Antibody mutations against a Sphingomonas STAS/SEC14 domain-containing protein

This site poses a problem of mixed chemistry. Phenylalanines and methionines lie among acidic and basic side chains, across strands, helices and loops, so an antibody has to cover greasy patches while accommodating the charges beside them. The target is a STAS/SEC14 domain-containing protein from Sphingomonas, possibly a single domain of it, and the binder is an antibody Fv. Every structure and binding outcome here is computed, with nothing measured.

Target: MIAPTYFIEPDAANEFLRLTLTGDWDVAISQRFAADVARTLREMIGQGARPGHLRTLIDMRRKSLLPQNAAAEFAKMVRPDSPSKRIAMLVSGAIHRLQARRMSGERHQVFGSEEAAMAWLMDPSAPPRVFDMAAASAG

Starting Fv: VH: EVQLVESGGGLVKPGGSLKLSCAASGFTINYFTMSWVRQSPEKRLEWVATISSFNGNTYYPDSVKGRFTISRDNAKNTLYLQMSSLRSDDTAIYYCTRGTSVNHVFAYWGQGTILTVSS VL: DIVVTQSPKFMSTSAGDRVSITCKARQDISYNLNWYQQKPGQSPKLLIYRAILQHTGVPDRFTGSGSGTDFTLTISSVQSEDVADYFCQQDSSFPLTFGAGTKLELK

Here is the predicted structure of the unmutated complex.
């Protein structure tokens, strides 16, 4: 099993944020993650990124299911008042299917491939996609 | 499926020029970092050029700076390496590579195209 | 330039053995270290990125560890298809640099 950790990789000039989440999280790592993301978003805005224009990729392919308390902290990131214009979630087909469905919406979509996620994130003319569990269930 | 297919290698005399191409499929080329990496006959790997995702900033090591130019044609989904003032130590297999949207990792590699610089 | 130094240069081992290949960076590069496998006659393939993350499709017996200056690629039980050259590469700063490689063979 992969150790619980995360990587936060901002690109303020291109208004893009990549998040990579691994392992089994408890409330403590979830709270640290939420705090670090909030600080990173503030720094990106200070560097000229426009609130509400960010595109965020969350790579959860190596992430275990979230316990309920940790899920509440994670859900703050996908709220409608998030500074992200679109959020794409990369999931393994086997492990996140049900959780990801509950988080999908006009600004949040689930993908099984990084290529499809980036195409959706970066296509300004594409409408929000309905939750795509068939692509996410590849395995 | 991600595929990278290099072409344009061949035999060139010292001082000559050559342009390599890399046809990309399965992804949109300008959303990812793209690079050229070469492998010498002694099997040493050397990074030779990167074009970053989105803004298209380019980077080169001193060994090729001023002689090589990486570029892309987003409409054709194709990466290029224009090489000039070629030397015998440019002899190598040249690989096209794709990274992530932010990192300079070489996540996907083509099969390579061979450049030989010889009198 | 950030030099990365691999050891050993050559390794001969038996099927089923646990092997480790090391990569040392001259300065702190955090987790910005990647590992590649090149089987005879093939292009390199990414095994590990961000020092510890398996690339898609990589068998579980390949693990990466370390951060900062000292990094290790471990093969928990070597199989015949693991005969290859292995390279580390740093992506902390330009120019991007590779180790000299490690050749793994079976006895």
């Amino acid at each position: 099993m992969i150790a619980p950790t995360y990587f936060i990789e901002p690109d303020a000039a291109n208004e893009f944020l990549r998040l990579t989440l691994t392992g089994d999280w408890d409330v403590a790592i979830s709270q640290r993650f939420a705090a670090d993301v909030a600080r990173t978003l503030r720094e990106m805005i200070g560097q000229g990124a426009r609130p509400g224009h960010l595109r965020t990729l969350i790579d959860m392919r190596r992430k275990s299911l979230l316990p309920q308390n940790a899920a509440a902290e994670f859900a703050k990131m996908v709220r409608p008042d998030s500074p992200s214009k679109r959020i794409a979630m990369l999931v393994s087909g086997a492990i996140h299917r049900l959780q990801a469905r509950r988080m999908s919406g006009e600004r949040h979509q689930v993908f099984g491939s990084e290529e499809a996620a980036m195409a959706w994130l970066m296509d300004p003319s594409a409408p929000p996609r309905v939750f795509d569990m068939a692509a996410a269930s590849a395995g | 499926e991600v595929q990278l297919v290099e072409s344009g290698g061949g035999l060139v005399k010292p001082g000559g020029s050559l342009k390599l191409s890399c046809a990309a499929s399965g992804f949109t080329i300008n959303y990812f970092t793209m690079s050229w990496v070469r492998q010498s006959p002694e099997k040493r790997l050397e990074w030779v050029a990167t074009i970053s995702s989105f803004n298209g900033n380019t980077y080169y090591p001193d060994s090729v700076k001023g002689r090589f130019t990486i570029s892309r044609d987003n409409a054709k989904n194709t990466l290029y390496l224009q090489m000039s003032s070629l030397r015998s130590d440019d002899t190598a297999i040249y690989y096209c590579t794709r990274g992530t949207s932010v990192n300079h990792v070489f996540a996907y590699w083509g099969q390579g195209t061979i450049l030989t610089v010889s009198s | 330039d950030i030099v990365v130094t691999q050891s050993p240069k050559f390794m001969s081992t038996s099927a089923g053995d646990r092997v480790s290949i090391t990569c040392k960076a001259r300065q702190d590069i955090s987790y910005n270290l990647n590992w590649y496998q090149q089987k005879p006659g093939q292009s390199p393939k990414l095994l590990i990125y961000r020092a510890i993350l398996q690339h898609t499709g990589v068998p579980d017996r390949f693990t990466g560890s370390g951060s900062g200056t000292d990094f290790t690629l471990t093969i928990s039980s070597v199989q015949s298809e693991d005969v290859a050259d292995y390279f580390c590469q740093q992506d902390s700063s330009f120019p991007l640099t590779f180790g000299a490689g490690t050749k793994l063979e079976l006895k």

Numbering is sequential along each chain. Antibody residues are marked heavy or light, and each variant is compared with the current lead, initially the starting Fv.

1. We begin with light leucine 53 to proline, in CDR-L2, where the leucine rests against target Phe7 and Arg62. The variant is predicted to bind far more weakly, and no reliable binding mode emerges. Proline probably both removes useful packing and constrains the backbone next to light Gln54, which hydrogen-bonds to target Arg62.

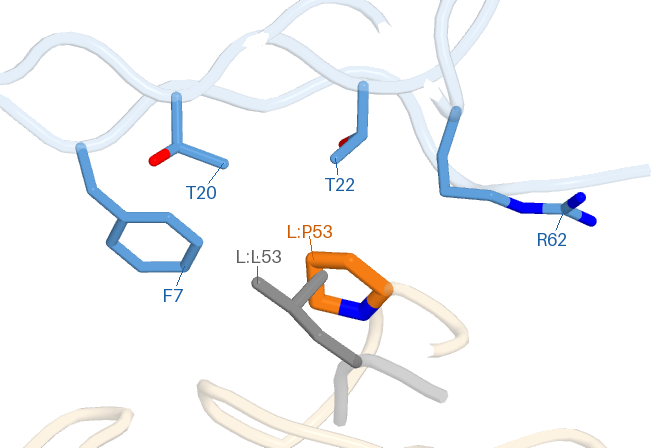
Light leucine 53 to proline near target Phe7, Thr20, Thr22 and Arg62, with the old side chain gray, the new one orange and the target's residues blue. Here and below, any dashes link polar atoms that lie close in one sampled model; some don't hold up in repeat predictions, and the text doesn't count them.

2. Heavy tyrosine 31 to lysine alters a CDR-H1 residue lying on the target's helical Met118, Ala119 and Met122. The predicted effect is strongly negative, and the antibody's placement becomes uncertain. A flexible, charged chain is presumably a poor substitute for a broad ring on this nonpolar patch.

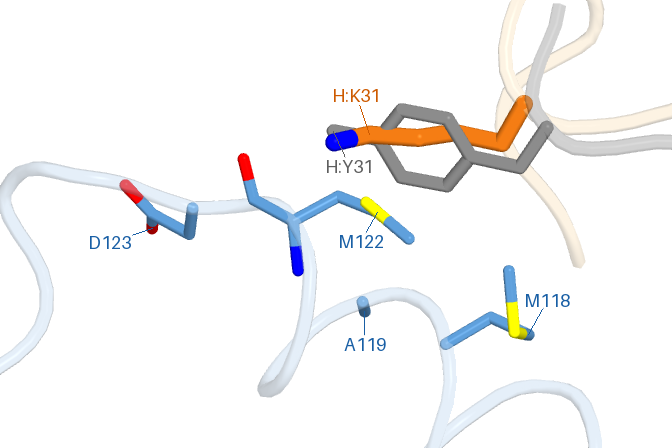
Heavy tyrosine 31 to lysine, overlaid on the earlier design's pose, with target Met118, Ala119, Met122 and Asp123.

3. Light tyrosine 31 to glycine removes a CDR-L1 ring that meets target Phe7. This is predicted to impair binding severely, leaving no well-defined complex. The likely cost is the lost aromatic packing, though glycine may also loosen the loop.

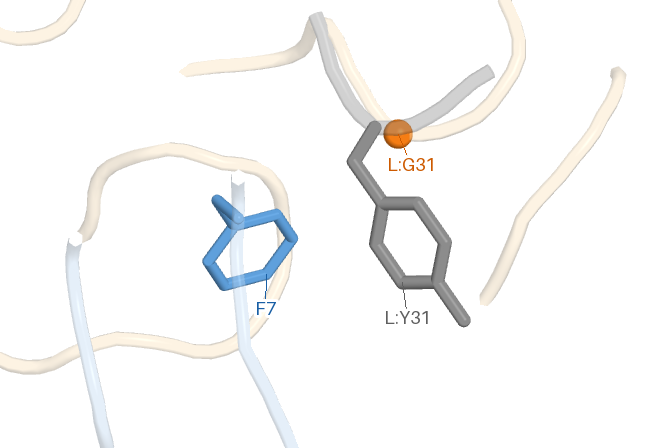
Light tyrosine 31 to glycine, overlaid on the earlier design's pose, with target Phe7.

4. Heavy phenylalanine 32 to arginine changes a CDR-H1 side chain set against target Glu114, Glu115 and Met118. The modelled interface deteriorates sharply, with no dependable docking arrangement. Despite the nearby glutamates, the position seems to need a ring over the methionine and the acids' aliphatic stems more than it needs a countercharge.

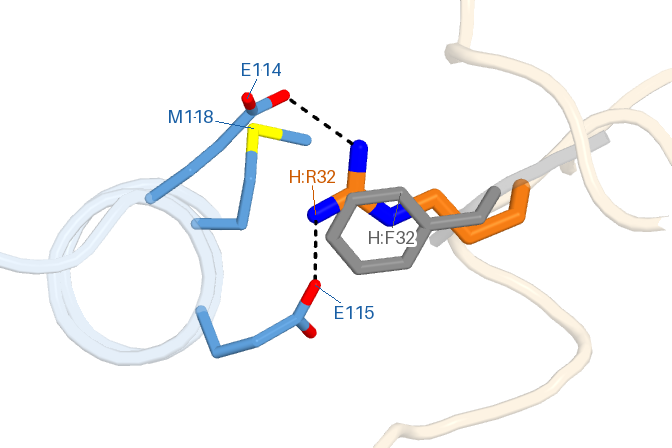
Heavy phenylalanine 32 to arginine, with target Glu114, Glu115 and Met118.

5. Light tyrosine 49 to lysine replaces a framework residue that both leans on and hydrogen-bonds to target Arg62. Predicted binding is about the same, and the lead stands. The lysine gives up those contacts and approaches the like-charged target Arg61, apparently at little cost, which suggests a forgiving position.

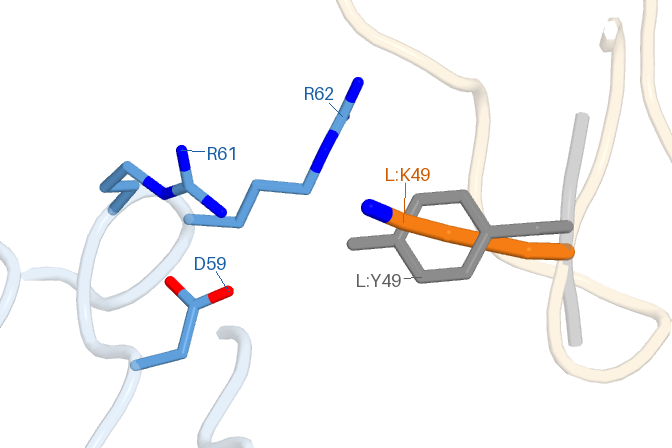
Light tyrosine 49 to lysine, with target Asp59, Arg61 and Arg62.

6. Light arginine 50 to alanine shortens a CDR-L2 residue in contact with target Phe7. The variant is predicted to bind much more weakly. Alanine still reaches Phe7, and light Leu53 picks up target Thr22, so the contacts do not explain the drop. Losing a long, positive side chain near target Glu9 is one possibility.

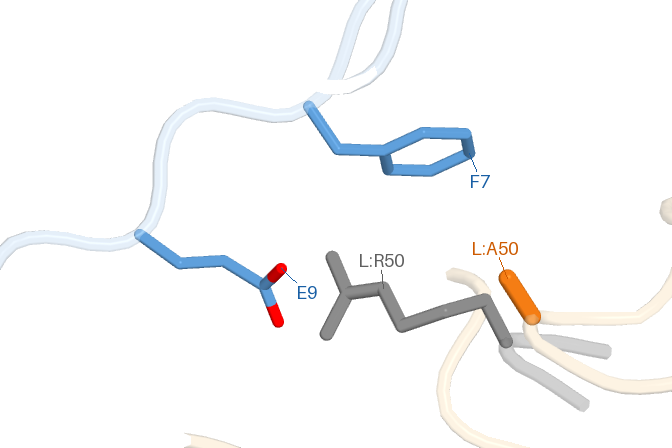
Light arginine 50 to alanine, with target Phe7 and Glu9.

7. Heavy serine 53 to arginine lengthens a CDR-H2 residue that only grazes target Asn14. The mutation is predicted to improve binding, and this variant becomes the current lead. The arginine forms a salt bridge with target Asp11, lies against Phe16 and makes a backbone hydrogen bond to Asn14. Heavy Asn55 also engages Asn14 and heavy Ser101 hydrogen-bonds to target Arg18, while heavy Phe27 leaves target Glu115 and heavy Val102 leaves Phe16. Arginine probably suits this spot because its stem can cover a ring while its tip reaches an acid.

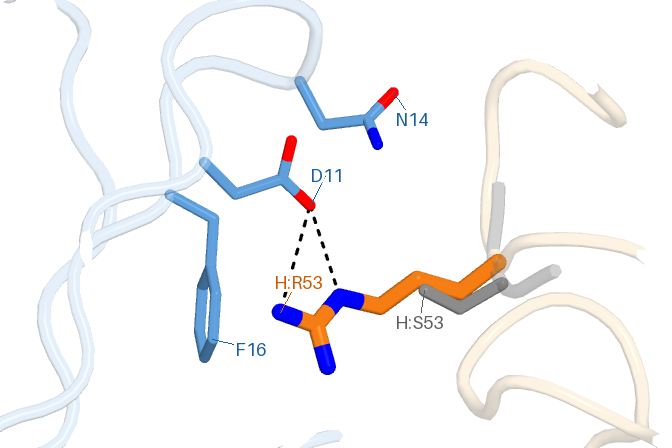
Heavy serine 53 to arginine, with target Asp11, Asn14 and Phe16.

8. With heavy Arg53 carried forward, light tyrosine 49 to isoleucine revisits the ring that contacts and hydrogen-bonds to target Arg62. The predicted effect is neutral, and the tyrosine stays. Isoleucine scarcely reaches Arg62, so, as with lysine, the tyrosine's contacts look dispensable.

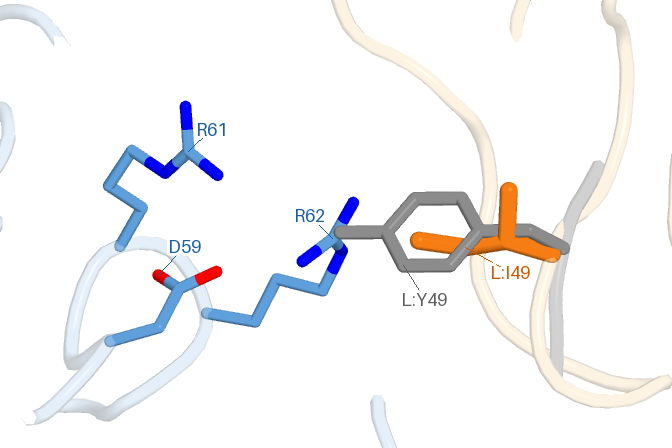
Light tyrosine 49 to isoleucine, with target Asp59, Arg61 and Arg62.

9. Heavy phenylalanine 54 to glycine strips a CDR-H2 ring from target Asn14, Phe16, Met118 and Met122. Predicted binding hardly changes, and the lead is retained. Glycine merely brushes Asn14, but heavy Ser101 trades its packing on target Arg18 for Met118, and heavy Val102 regains Phe16. Either these shifts compensate or the ring contributes less than its contacts suggest.

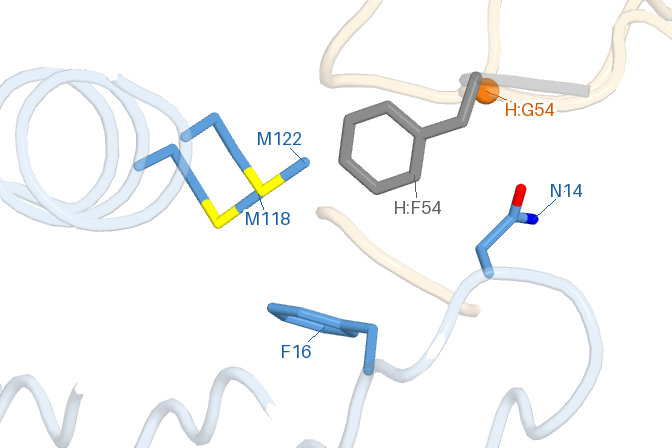
Heavy phenylalanine 54 to glycine, with target Asn14, Phe16, Met118 and Met122.

10. Heavy phenylalanine 54 to tyrosine adds a hydroxyl to the same ring, amid target Asn14, Phe16, Met118 and Met122. Here the modelled interface deteriorates. The tyrosine keeps only Met122, while heavy Ser101 gains Met118. Since removing the ring is tolerated, lost packing alone is an unlikely cause, and the hydroxyl may instead be awkward to accommodate.

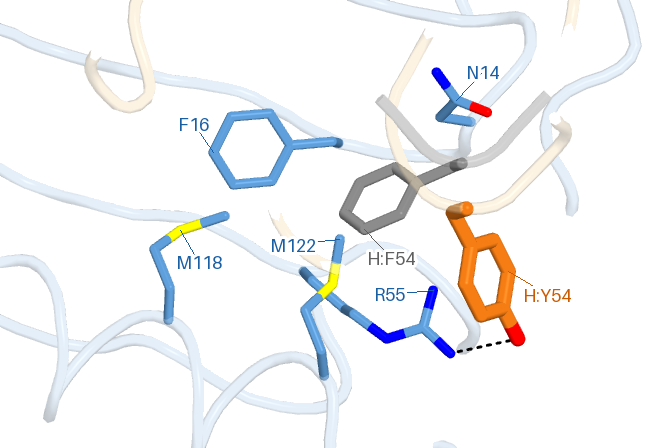
Heavy phenylalanine 54 to tyrosine, with target Asn14, Phe16, Arg55, Met118 and Met122.

11. Heavy serine 101 to arginine enlarges a CDR-H3 residue that nestles against target Phe16 and Arg18 and hydrogen-bonds to Arg18 and Glu114. The predicted effect is strongly negative, and the complex cannot be modelled with confidence. Arginine is probably too large for the space where serine links these opposite charges.

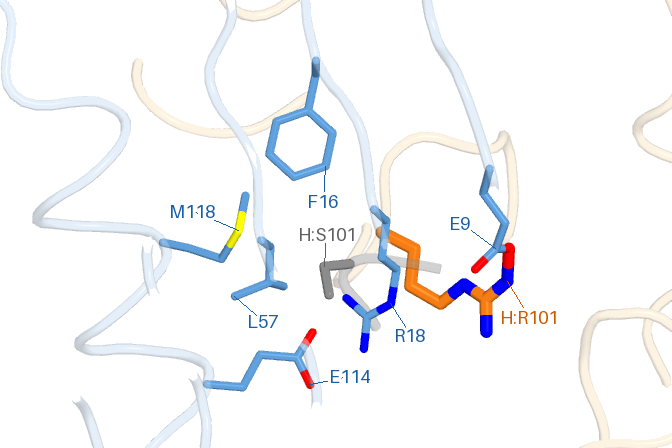
Heavy serine 101 to arginine, with target Glu9, Phe16, Arg18, Leu57, Glu114 and Met118.

12. Heavy arginine 98 to lysine swaps the CDR-H3 base that forms a salt bridge with target Glu115. The variant is predicted to bind about as well as the lead, which keeps its arginine. Lysine preserves the bridge and packs against Glu115, while heavy Thr100 and Ser101 gain target Glu114 and Met118, respectively. Either positive group appears to serve.

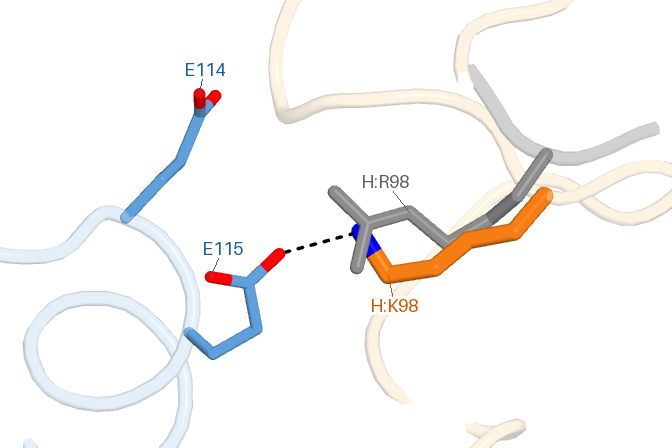
Heavy arginine 98 to lysine, with target Glu114 and Glu115.

13. Heavy phenylalanine 54 to isoleucine puts a branched side chain where the ring meets target Asn14, Phe16, Met118 and Met122. Predicted binding holds steady, and the phenylalanine remains. Isoleucine keeps Asn14 and Met122, and heavy Ser101 and Val102 shift as they do with glycine. The position seems not to require an aromatic residue.

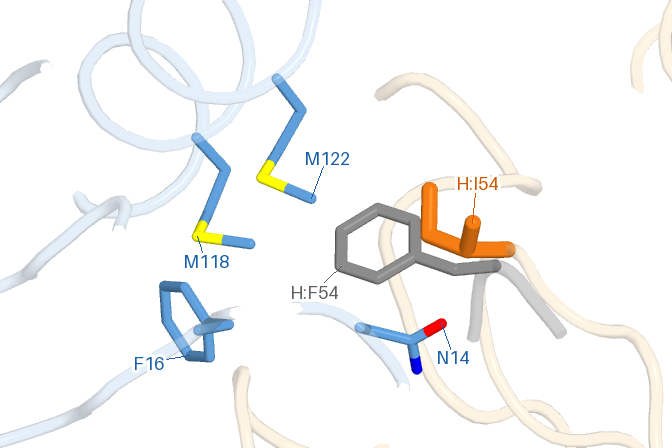
Heavy phenylalanine 54 to isoleucine, with target Asn14, Phe16, Met118 and Met122.

14. Heavy serine 101 to aspartate places an acid where the serine touches target Phe16 and hydrogen-bonds to Arg18 and Glu114. This is predicted to impair binding. Aspartate packs on Phe16, Arg18 and Met118 and forms a salt bridge with Arg18, and heavy Arg98 gains one with Glu114. However, the new carboxylate also sits close to Glu114. That repulsion and the lost hydrogen bonds to Glu114 probably outweigh the gains.

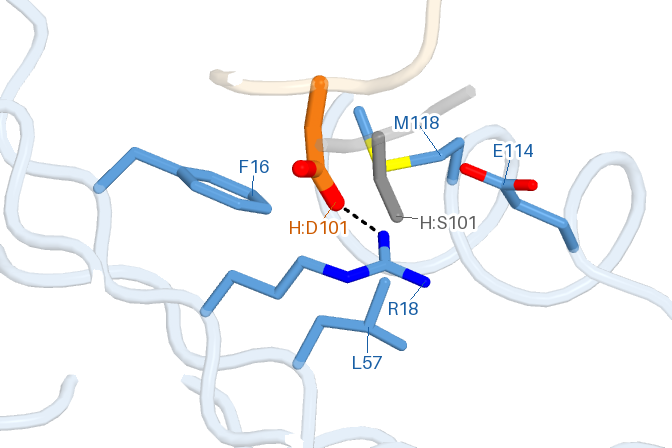
Heavy serine 101 to aspartate, with target Phe16, Arg18, Leu57, Glu114 and Met118.

15. Heavy glycine 99 to aspartate changes a CDR-H3 position with no persistent target contact. The variant is predicted to bind more tightly and becomes the current lead. Aspartate makes no lasting contact either, although heavy Ser101 shifts its packing from target Arg18 to Met118. That shift also occurs in neutral variants, so the contacts leave the gain unexplained. Replacing glycine may help steady the loop.

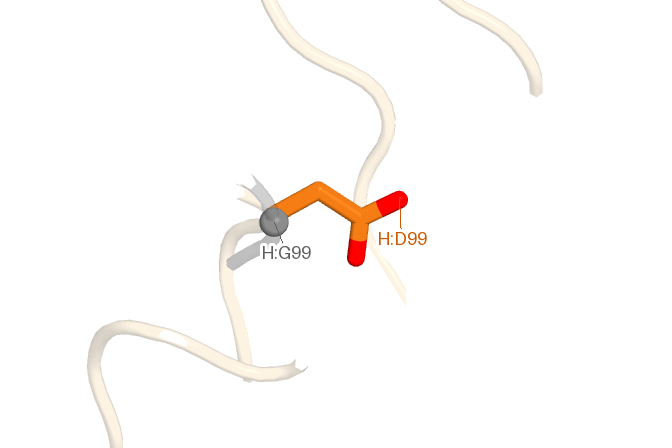
Heavy glycine 99 to aspartate, with no target residue near enough to be drawn.

16. Heavy serine 101 to arginine is now made alongside heavy Arg53 and Asp99, where the serine hydrogen-bonds to target Arg18 and Glu114 and touches Met118. The modelled interface deteriorates greatly. Arginine lies against target Glu9 and Arg18 and forms a salt bridge with Glu9, and heavy Thr100 gains Glu114. But the serine's hydrogen bonds disappear, as do those from heavy Arg53 and Asn55 to target Asn14. The extra bulk plausibly disturbs the seating of CDR-H2 as well.

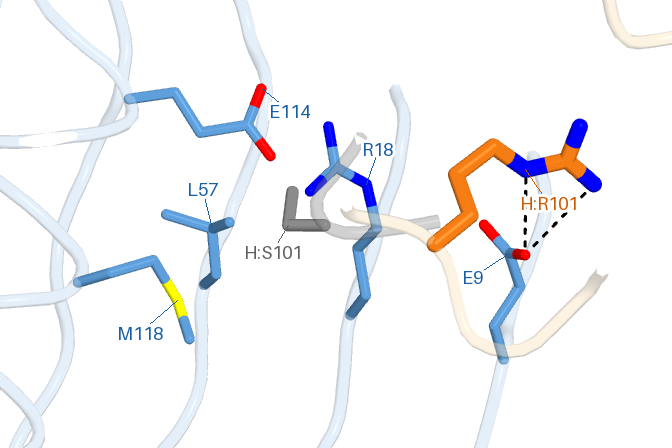
Heavy serine 101 to arginine, with target Glu9, Arg18, Leu57, Glu114 and Met118.

The best design is variant 15, which carries heavy serine 53 to arginine and heavy glycine 99 to aspartate. It is predicted to bind far more tightly than the starting Fv, with a confidently modelled interface.

Final Fv: VH: EVQLVESGGGLVKPGGSLKLSCAASGFTINYFTMSWVRQSPEKRLEWVATISRFNGNTYYPDSVKGRFTISRDNAKNTLYLQMSSLRSDDTAIYYCTRDTSVNHVFAYWGQGTILTVSS VL: DIVVTQSPKFMSTSAGDRVSITCKARQDISYNLNWYQQKPGQSPKLLIYRAILQHTGVPDRFTGSGSGTDFTLTISSVQSEDVADYFCQQDSSFPLTFGAGTKLELK

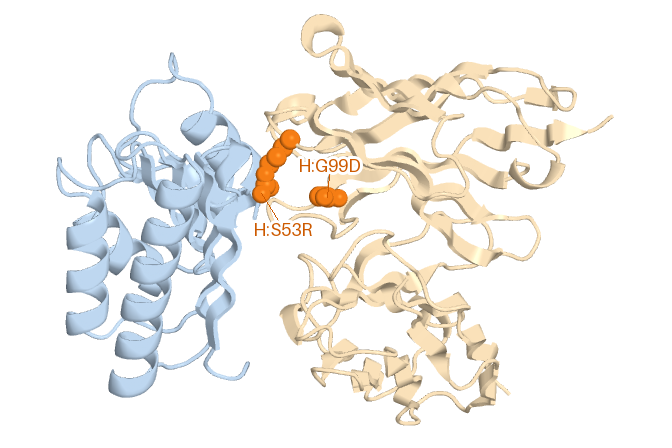
The whole final complex, with the target pale blue, the binder pale orange and the side chains that differ from the start as orange spheres.

For this target, the predictions favor keeping the nonpolar patches covered: heavy Tyr31 and Phe32 over the helix bearing Met118 and Met122, and light Tyr31, Arg50 and Leu53 around Phe7. They also favor positive side chains that reach the target's acids. In the final model, heavy Arg53 pairs with Asp11, light Arg50 with Glu9, and heavy Arg98 with Glu115, where lysine does about as well. Heavy 101, between target Arg18 and Glu114, does best as the small, neutral serine, and aspartate is preferred to glycine at heavy 99 for reasons that remain uncertain. Light 49 and heavy 54 allow more latitude, although tyrosine is disfavored at the latter.

The predictions argue against trading the CDR-H1 rings for basic residues, truncating light 31 or 50, putting proline at light 53, and adding bulk or charge at heavy 101, even when that brings a new salt bridge.